Q: The target is a putative pterin-4-alpha-carbinolamine dehydratase from bacteria: MENKLLSSQEIQELRKSLPTWEEAEGKLVKRFKFTNFIEAFGFMTKIAIISESLSHHPEWTNIYSEVIIRLSTHDMGGITMLDYKLAKAIDAIKYE
The starting binder, an 84-residue minibinder, is the first working design: MTRIEAFRLIVAMLQRLVREFRGPGDERSARAAAALAGRMKRLLRALQRGRSDGEELSDEEKDELASIADRLEEVIEAYSRRRR

The two are predicted to dock like this:
């Protein structure tokens, strides 16, 4: 169930609960800015731990104090409920 | 990436944080991050003792991961407070 591709309508409905995430190129995308590298890397380390707990992992880019998270389910070629679960877990992380 | 590889990555990330805590007053943060790396290594060793890579983590393993993540959040927050 959680691995099922979501339609555009389903994505729009779920995005209402994730207003700070954008949809781009079939992925959920969010940019995070931090004061310094240690805070950005600590944030990424927390995400890595949470991702293992959920058995679902993001694509990410880190440039100094900035982190871009991109979520999709590669084996399914799009966004699934697993991506939404991870996005919600990431939003729950306190980082300031 | 396999679960074992992911756990090794997390250990390496925690060890990198230890090395980044180099400023005056960062010694406690470095020790805390090192302790978290140690906890993560113990969990990795338990997984290496014959667990199937596709097997879901036990509730105890998930709780330990959550505890490590919570403690890391506290370590980073304490570091940030010293810099404000």
């Amino acid at each position: 169930m959680e691995n099922k591709l979501l339609s555009s309508q389903e994505i729009q409905e779920l995005r209402k609960s994730l207003p700070t995430w954008e949809e781009a190129e079939g992925k959920l995308v969010k940019r995070f800015k931090f004061t310094n590298f240690i805070e950005a890397f600590g944030f990424m380390t927390k995400i890595a731990i949470i991702s293992e707990s959920l058995s679902h992992h993001p694509e990410w880019t880190n440039i100094y104090s900035e982190v871009i998270i991109r979520l999709s389910t590669h084996d399914m070629g799009g966004i699934t409920m697993l991506d939404y679960k991870l996005a919600k877990a990431i939003d729950a992380i306190k980082y300031e | 990436m396999t679960r074992i590889e992911a756990f090794r990555l997390i250990v390496a990330m925690l060890q990198r944080l230890v090395r980044e805590f180099r400023g005056p007053g960062d010694e406690r943060s470095a020790r805390a991050a090192a302790a978290l790396a140690g906890r993560m290594k113990r969990l990795l060793r338990a997984l290496q003792r014959g667990r199937s890579d596709g097997e879901e983590l036990s509730d105890e393993e998930k709780d330990e991961l959550a505890s490590i993540a919570d403690r890391l959040e506290e370590v980073i927050e304490a570091y940030s407070r010293r810099r404000r």
Structures and binding outcomes here all come from a prediction model, and none has been measured. Step one is R51P + A66N + I68L. Binder residues Arg51, in a loop, and Ala66, in the third helix, have no steady contact with the target; Ile68, also in helix three, only grazes the target's Ile49. Is predicted binding lost with these edits?

A: Yes, it declines sharply. The model can no longer place the binder with confidence, so there are no new contacts to read. The old ones don't explain the fall: two positions touch nothing, and Ile to Leu keeps a greasy side chain of the same size. The working design stays as it was.

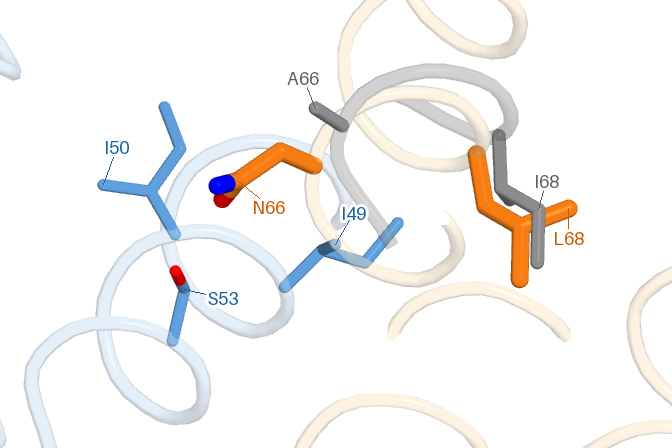
Close-up of I68L and A66N laid onto the earlier design's pose, with old side chains gray, new ones orange and target residues Ile49, Ile50 and Ser53 blue. These views use one predicted model apiece and draw its polar contacts as dashes; a bond that most other predictions lack is treated as absent in the text.

Q: Next, E56R + I68L + A78G. Glu56, in the loop before helix three, and Ala78, late in that helix, both lack steady target contact. Ile68 is again the residue grazing target Ile49. Does this set weaken predicted binding?

A: Yes, by a wide margin. The binder's placement becomes uncertain, and the edits are not kept. I68L is common to both steps so far, but it has had company each time, so it can't be singled out. The contacts offer no clear reason.

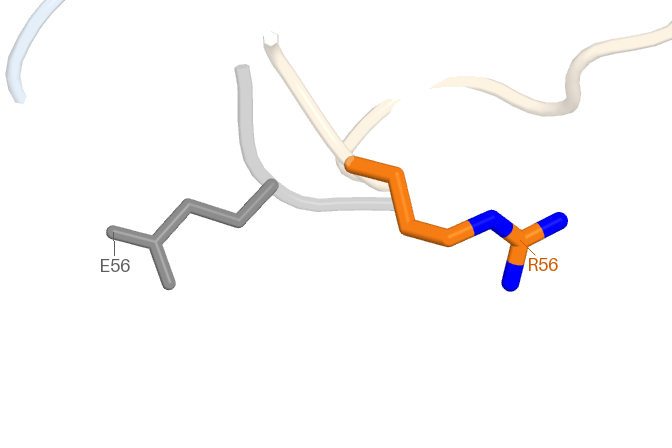
Close-up of E56R laid onto the earlier design's pose, with no target residue near enough to be drawn.

Q: Then E55D + L57P + I68L. Glu55 touches nothing on the target; Leu57, two residues along the same loop, lightly touches target Glu52 and Ser53; Ile68 is as before. What consequence do these edits have for the predicted binding of the binder to the target?

A: Binding becomes much weaker, with no dependable pose. E55D keeps the negative charge, so it looks the mildest of the three. L57P swaps a flexible greasy side chain for a rigid ring, which may disturb the loop, though that is only an inference. The working design is unchanged.

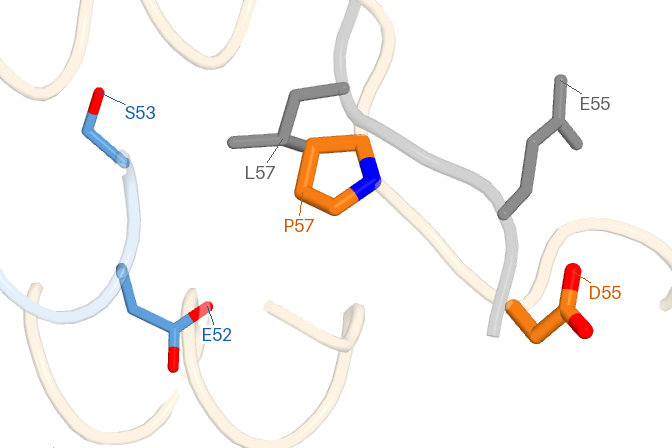
Close-up of L57P and E55D laid onto the earlier design's pose, with target residues Glu52 and Ser53.

Q: Now R16I + E20K + R84Q. In helix one, Arg16 lies against target Phe37 and Phe41, and Glu20 against Phe37 and Ile38. Arg84, the binder's last residue, forms a salt bridge with target Glu96. Is predicted binding better after this, or not?

A: Not. It's far worse, and the model finds no position for the binder that it trusts. One likely contributor is R84Q: Gln carries no charge, so it cannot keep the salt bridge to Glu96. The other two edits may matter as much. None is carried forward.

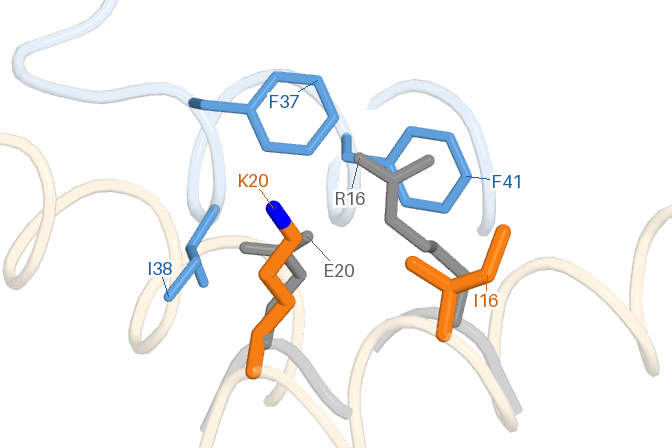
Close-up of R16I and E20K laid onto the earlier design's pose, with target residues Phe37, Ile38 and Phe41.

Q: The next edit is E20M + L72F + R84L. Glu20 and Arg84 have the contacts just described. Leu72, in helix three, nestles against target Thr45 and Lys46. Is predicted binding lost here?

A: Yes, binding declines steeply and the pose dissolves. Leu84, like Gln84, has no charge to offer Glu96, and Phe72 is bulkier than the Leu it replaces. Either could contribute, but the step doesn't separate them. The working design stands.

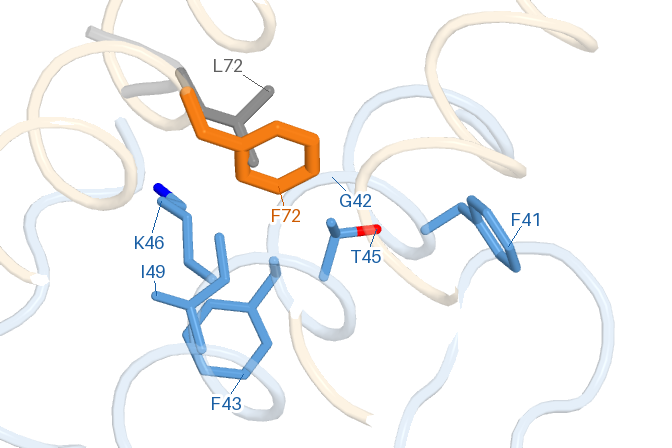
Close-up of L72F laid onto the earlier design's pose, with target residues Phe41, Gly42, Phe43, Thr45, Lys46 and Ile49.

Q: Consider F7E + L72R + S80A. Phe7, near the start of helix one, rests on target Glu52. Leu72 sits by Thr45 and Lys46, and Ser80, near the end of helix three, hydrogen-bonds to target Glu39. Does this combination weaken predicted binding?

A: Yes, it does, and heavily; no reliable placement survives. Charge is a plausible reason: Glu7 would sit near the target's negative Glu52, and Arg72 near its positive Lys46. The lost Ser80 hydrogen bond may add to that. All three edits are dropped.

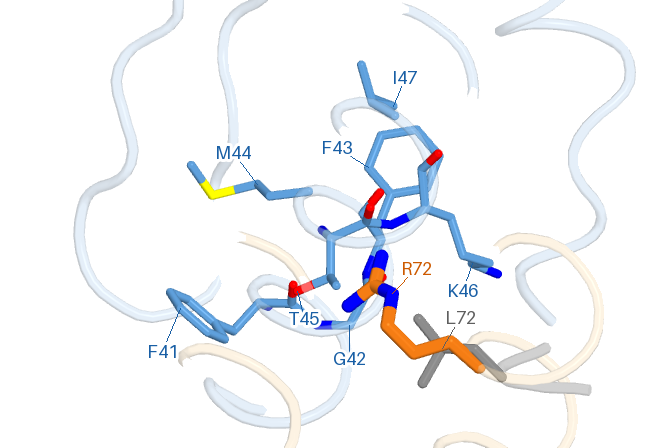
Close-up of L72R laid onto the earlier design's pose, with target residues Phe41, Gly42, Phe43, Met44, Thr45, Lys46 and Ile47.

Q: Step seven is R3H + I10H + M13Q, all in helix one. Arg3 has a salt bridge with target Glu52 and a hydrogen bond to Ser55. Ile10 covers Ala48, Ile49 and Glu52, and Met13 covers Phe41, Met44, Thr45 and Trp60. What consequence does this have for predicted binding?

A: Binding becomes far weaker, and the binder loses its defined position. Ile10 and Met13 face a largely greasy patch of the target, so the more polar His and Gln probably suit it poorly. How much R3H adds is unknown. The working design remains in place.

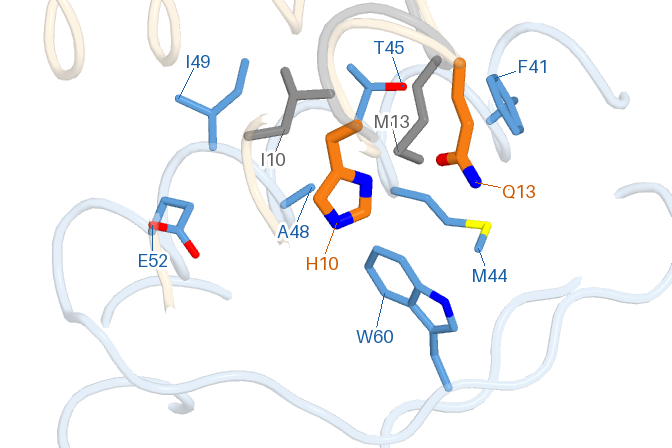
Close-up of M13Q and I10H laid onto the earlier design's pose, with target residues Phe41, Met44, Thr45, Ala48, Ile49, Glu52 and Trp60.

Q: Next comes R42A + E55D + A78G. Arg42 is in helix two, Glu55 in the loop before helix three, and Ala78 in helix three. None has steady contact with the target. Is predicted binding better afterwards, or not?

A: Better, yes, and by a large margin. Yet Ala42, Asp55 and Gly78 don't touch the target steadily either, so the contacts don't explain the gain, and the three edits can't be ranked. All are carried forward into a new working design. E55D and A78G each appeared in an earlier losing set, so neither is harmful in itself here.

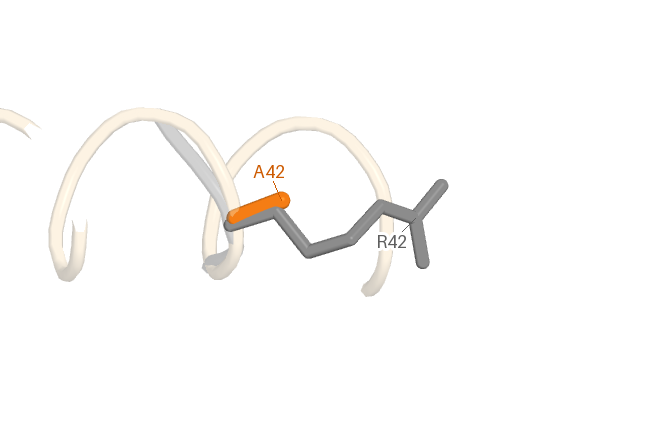
Close-up of R42A, with no target residue near enough to be drawn.

Q: On that new working design, take F7R + L57P + A66N. Phe7 still rests on target Glu52, Leu57 lightly touches Glu52 and Ser53, and Ala66 has no steady contact. Is predicted binding lost?

A: Yes, it falls a long way, and the pose is no longer credible. By charge alone, Arg7 ought to suit the negative Glu52, so the contacts don't account for the result. L57P is in a losing set for the second time, again in company. Nothing is kept.

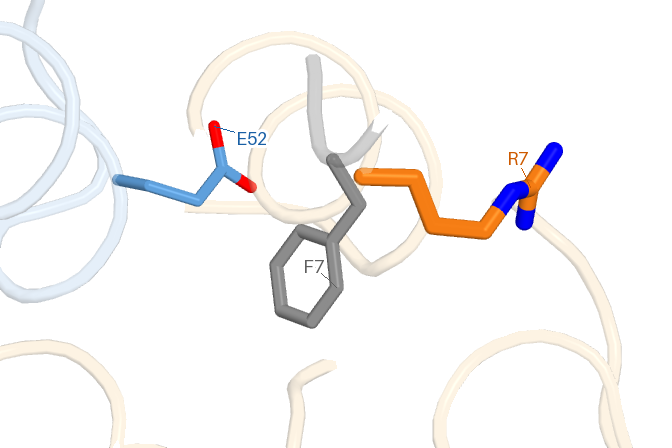
Close-up of F7R laid onto the earlier design's pose, with target residue Glu52.

Q: What about F7R + L57P + I76M? The first two positions are as before. Ile76, in helix three, lies against target Glu39 and Gly42. Does this weaken predicted binding?

A: Yes, greatly, again without a trustworthy placement. F7R and L57P are shared with the previous step, so the pair draws suspicion, but neither has been tried alone. I76M exchanges one greasy side chain for another, longer one, and this step can't say whether it hurts. The working design is kept.

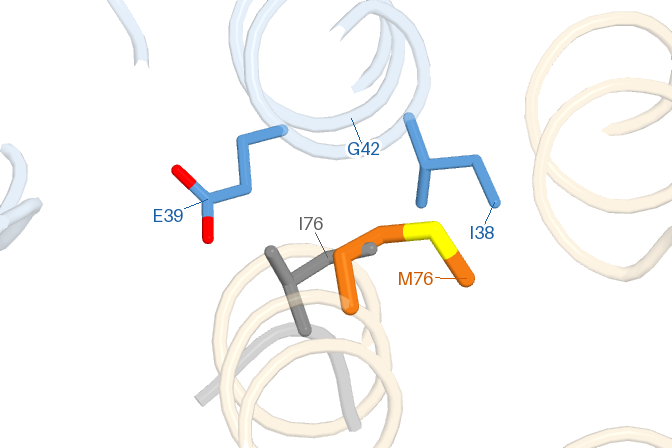
Close-up of I76M laid onto the earlier design's pose, with target residues Ile38, Glu39 and Gly42.

Q: Then F7W + I10L + I68K. Phe7 rests on target Glu52, Ile10 on Ala48 and Ile49, and Ile68 just reaches Ile49. What consequence do these edits have for predicted binding?

A: Binding becomes much weaker, and the model can't settle on a pose. The most drastic change in chemistry is I68K, which brings a positive charge beside greasy Ile49; that may be part of the cause. Trp7 and Leu10 stay greasy but differ in size or shape. The set is discarded.

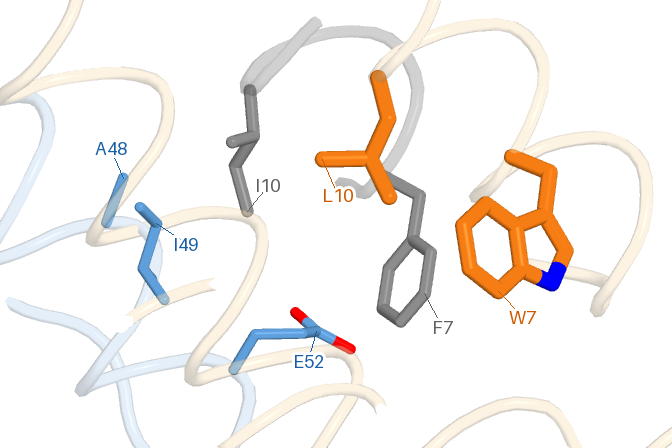
Close-up of I10L and F7W laid onto the earlier design's pose, with target residues Ala48, Ile49 and Glu52.

Q: Now R3Y + M13Y + Y79I. Arg3 pairs with target Glu52 by charge, and hydrogen-bonds to that residue's backbone and to Ser55. Met13 covers Phe41, Met44, Thr45 and Trp60; Tyr79, in helix three, lies on Ile38. Is predicted binding better, or not?

A: Not. It's far worse, with the binder left unplaced. Tyr3 has no positive charge for Glu52, so losing that salt bridge is a reasonable suspect. The changes at 13 and 79 could matter too. The working design doesn't move.

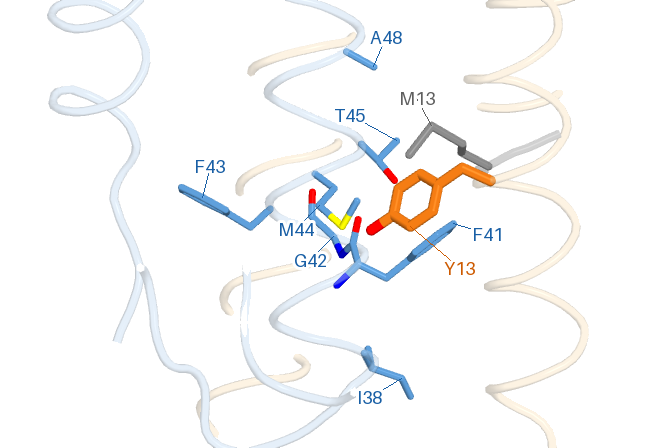
Close-up of M13Y laid onto the earlier design's pose, with target residues Ile38, Phe41, Gly42, Phe43, Met44, Thr45 and Ala48.

Q: The next edit is E56I + L65N + A69M. Glu56 barely meets target Ser55. Leu65, early in helix three, covers Ile49 and Ser53, and Ala69, one turn on, touches Lys46 and Ile49. Is predicted binding lost?

A: Yes, binding drops severely and no clear pose remains. L65N puts a polar side chain against greasy Ile49, a likely mismatch, while A69M adds bulk at a close contact. The step can't divide the blame. None of the edits goes forward.

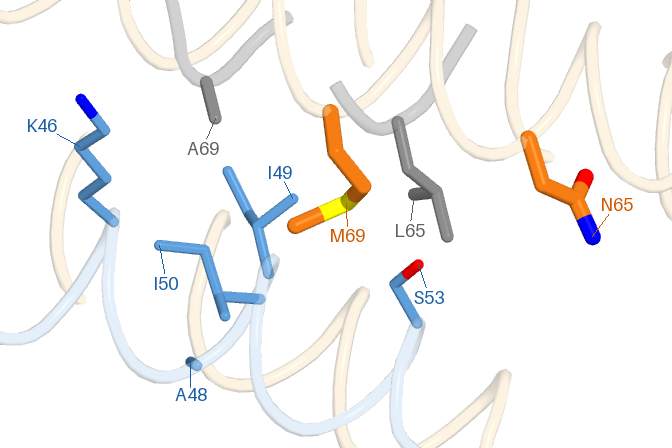
Close-up of L65N and A69M laid onto the earlier design's pose, with target residues Lys46, Ala48, Ile49, Ile50 and Ser53.

Q: Consider L57F + K62A + E77Q. Leu57 lightly touches target Glu52 and Ser53, and Lys62, at the start of helix three, just reaches Ser53. Glu77, further along, lies near target Glu96, which has the same charge. Does this weaken predicted binding?

A: Yes, it does, by a lot, and confidence in the pose goes with it. The contacts don't explain why: E77Q removes a like-charge neighbor, which should help if anything, and the other two contacts are faint. The working design is retained.

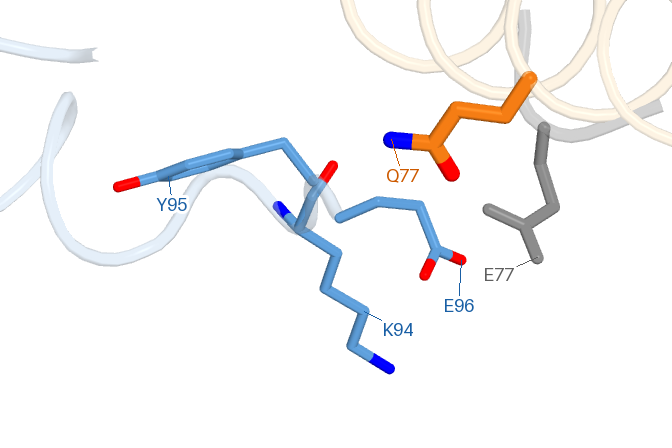
Close-up of E77Q laid onto the earlier design's pose, with target residues Lys94, Tyr95 and Glu96.

Q: Next, F7L + F21L + A69Q. Phe7 rests on target Glu52, Phe21, late in helix one, on Ile38, and Ala69 on Lys46 and Ile49. What consequence does this have for predicted binding?

A: Practically none; binding is about unchanged, and the pose holds. Leu7 only brushes Glu52, Leu21 still covers Ile38, and Gln69 keeps its contacts while adding Ile50. Elsewhere, binder Met40 gains Ile49, while binder Glu73 loses a salt bridge with Lys46. Those gains and losses may offset one another. With no improvement, the edits are not carried forward.

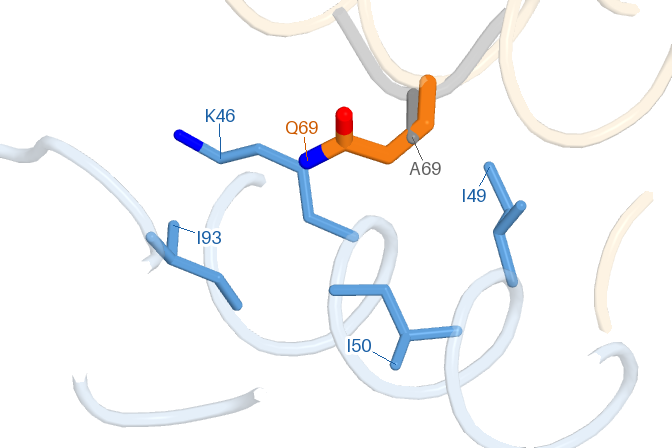
Close-up of A69Q, with target residues Lys46, Ile49, Ile50 and Ile93.

Q: Then R3H + L17I + R84K. Arg3 holds target Glu52 and Ser55, Leu17, in helix one, covers Phe41 and Gly42, and Arg84 has its salt bridge with Glu96. Is predicted binding better after this, or not?

A: Not. It's far worse, and the placement is lost. R84K keeps the positive charge and L17I the greasy character, so R3H, which at best weakens the charge facing Glu52, is the larger chemical change. That makes it a suspect, not a proven cause. The working design stays.

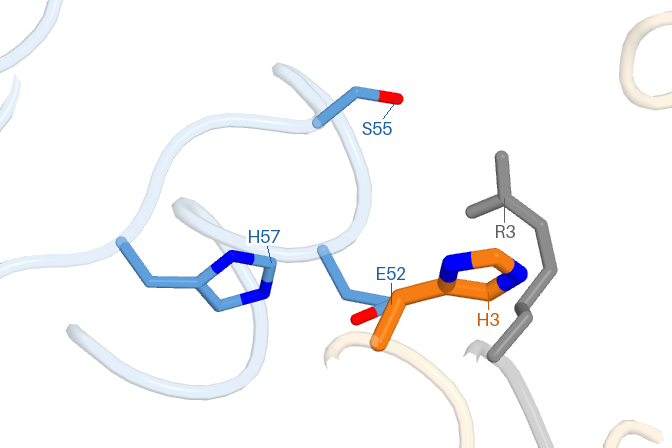
Close-up of R3H laid onto the earlier design's pose, with target residues Glu52, Ser55 and His57.

Q: Now R16E + L65I + R84D. Arg16 lies against target Phe37 and Phe41, Leu65 against Ile49 and Ser53, and Arg84 pairs with Glu96. Is predicted binding lost with these edits?

A: Yes, it declines steeply, with no pose to rely on. Asp84 would set a negative charge near the negative Glu96, turning attraction into repulsion, which probably hurts. R16E reverses a charge as well, and L65I is the subtlest change. All three are left out.

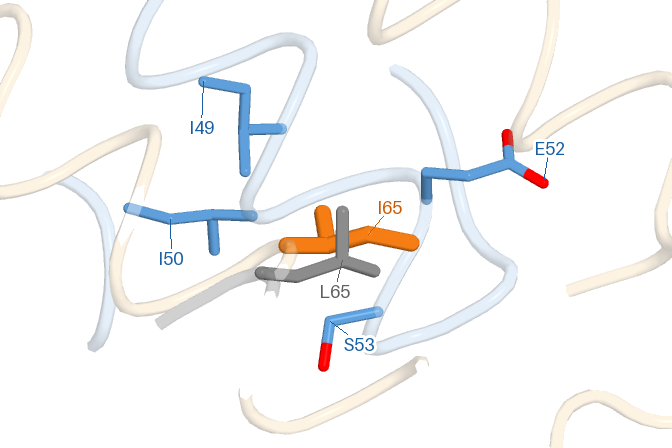
Close-up of L65I laid onto the earlier design's pose, with target residues Ile49, Ile50, Glu52 and Ser53.

Q: What about P24A + E56R + I76M? Pro24, at the end of helix one, has no steady contact; Glu56 barely meets target Ser55; Ile76 lies on Glu39 and Gly42. Does this set weaken predicted binding?

A: No, it strengthens it, clearly though less dramatically than the earlier gain. Met76 keeps Gly42 and trades Glu39 for Ile38, a greasy partner that probably suits it better. Ala24 now grazes Ile38, Arg56 touches nothing steadily, and the unedited Tyr79 gains a hydrogen bond to target Asn36. The credit can't be divided, and all three edits join the working design.

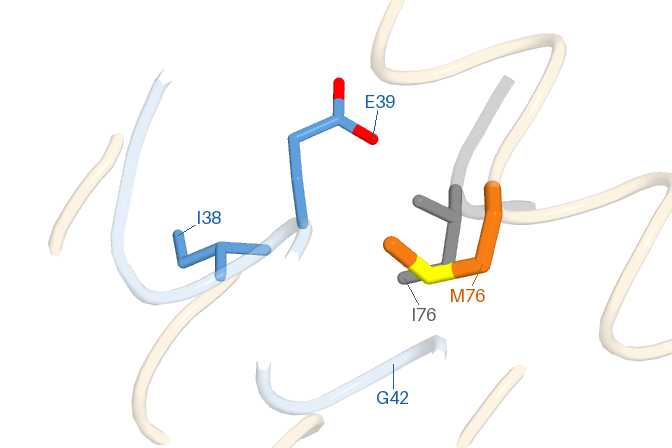
Close-up of I76M, with target residues Ile38, Glu39 and Gly42.

Q: On this newer working design, take R16K + L72K + S80G. Arg16 lies on target Phe37 and Phe41, Leu72 on Thr45 and Lys46, and Ser80 hydrogen-bonds to Glu39. What consequence do these edits have for predicted binding?

A: Binding becomes far weaker, and the pose can't be trusted. Lys72 would bring a positive charge up to the target's own Lys46, a probable source of repulsion. Gly80 also has no side chain to hydrogen-bond with Glu39. The working design is unchanged.

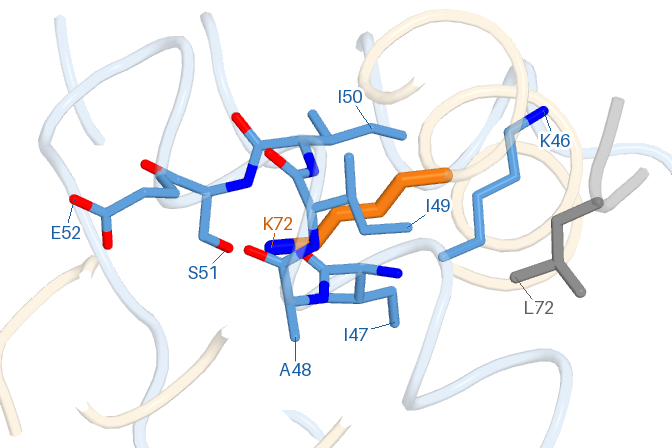
Close-up of L72K laid onto the earlier design's pose, with target residues Lys46, Ile47, Ala48, Ile49, Ile50, Ser51 and Glu52.

Q: Which design is the best overall, then?

A: The one carrying R42A + E55D + A78G and P24A + E56R + I76M, predicted to bind far better than the start: MTRIEAFRLIVAMLQRLVREFRGAGDERSARAAAALAGRMKALLRALQRGRSDGDRLSDEEKDELASIADRLEEVMEGYSRRRR

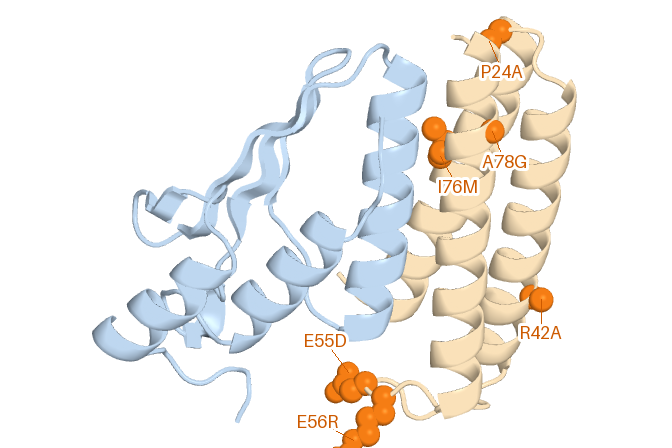
The whole final complex, with the target pale blue, the binder pale orange and the side chains that differ from the start shown as orange spheres.

Q: What does this target want from a binder?

A: The predictions favor a greasy stripe on helix one, with Ile10, Met13, Leu14 and Leu17 facing the target's Phe41, Met44, Thr45, Ala48, Ile49 and Trp60. Helix three adds Leu65 and Leu72. Every set that altered 10, 13, 17, 65 or 72 lost, including sets with greasy replacements, so both character and fit may matter, though no such edit was tested alone.

Around that stripe, charges should oppose the target's: Arg3 toward Glu52, Arg84 toward Glu96, and Glu73 toward Lys46 and Lys94. Sets changing Arg3 or Arg84 always lost, even with Lys at 84. Arg16, against Phe37 and Phe41, and Ser80, bonded to Glu39, are also best left alone on this evidence.

Some positions are more forgiving. Leu is tolerated at 7 and 21 and Gln at 69, while Met at 76 is part of the best design. It is prudent to avoid a positive charge at 72, a negative one at 84, and Pro at 57, which was in three losing sets. Finally, the largest predicted gain came from residues that don't touch the target, so positions away from the interface deserve attention too.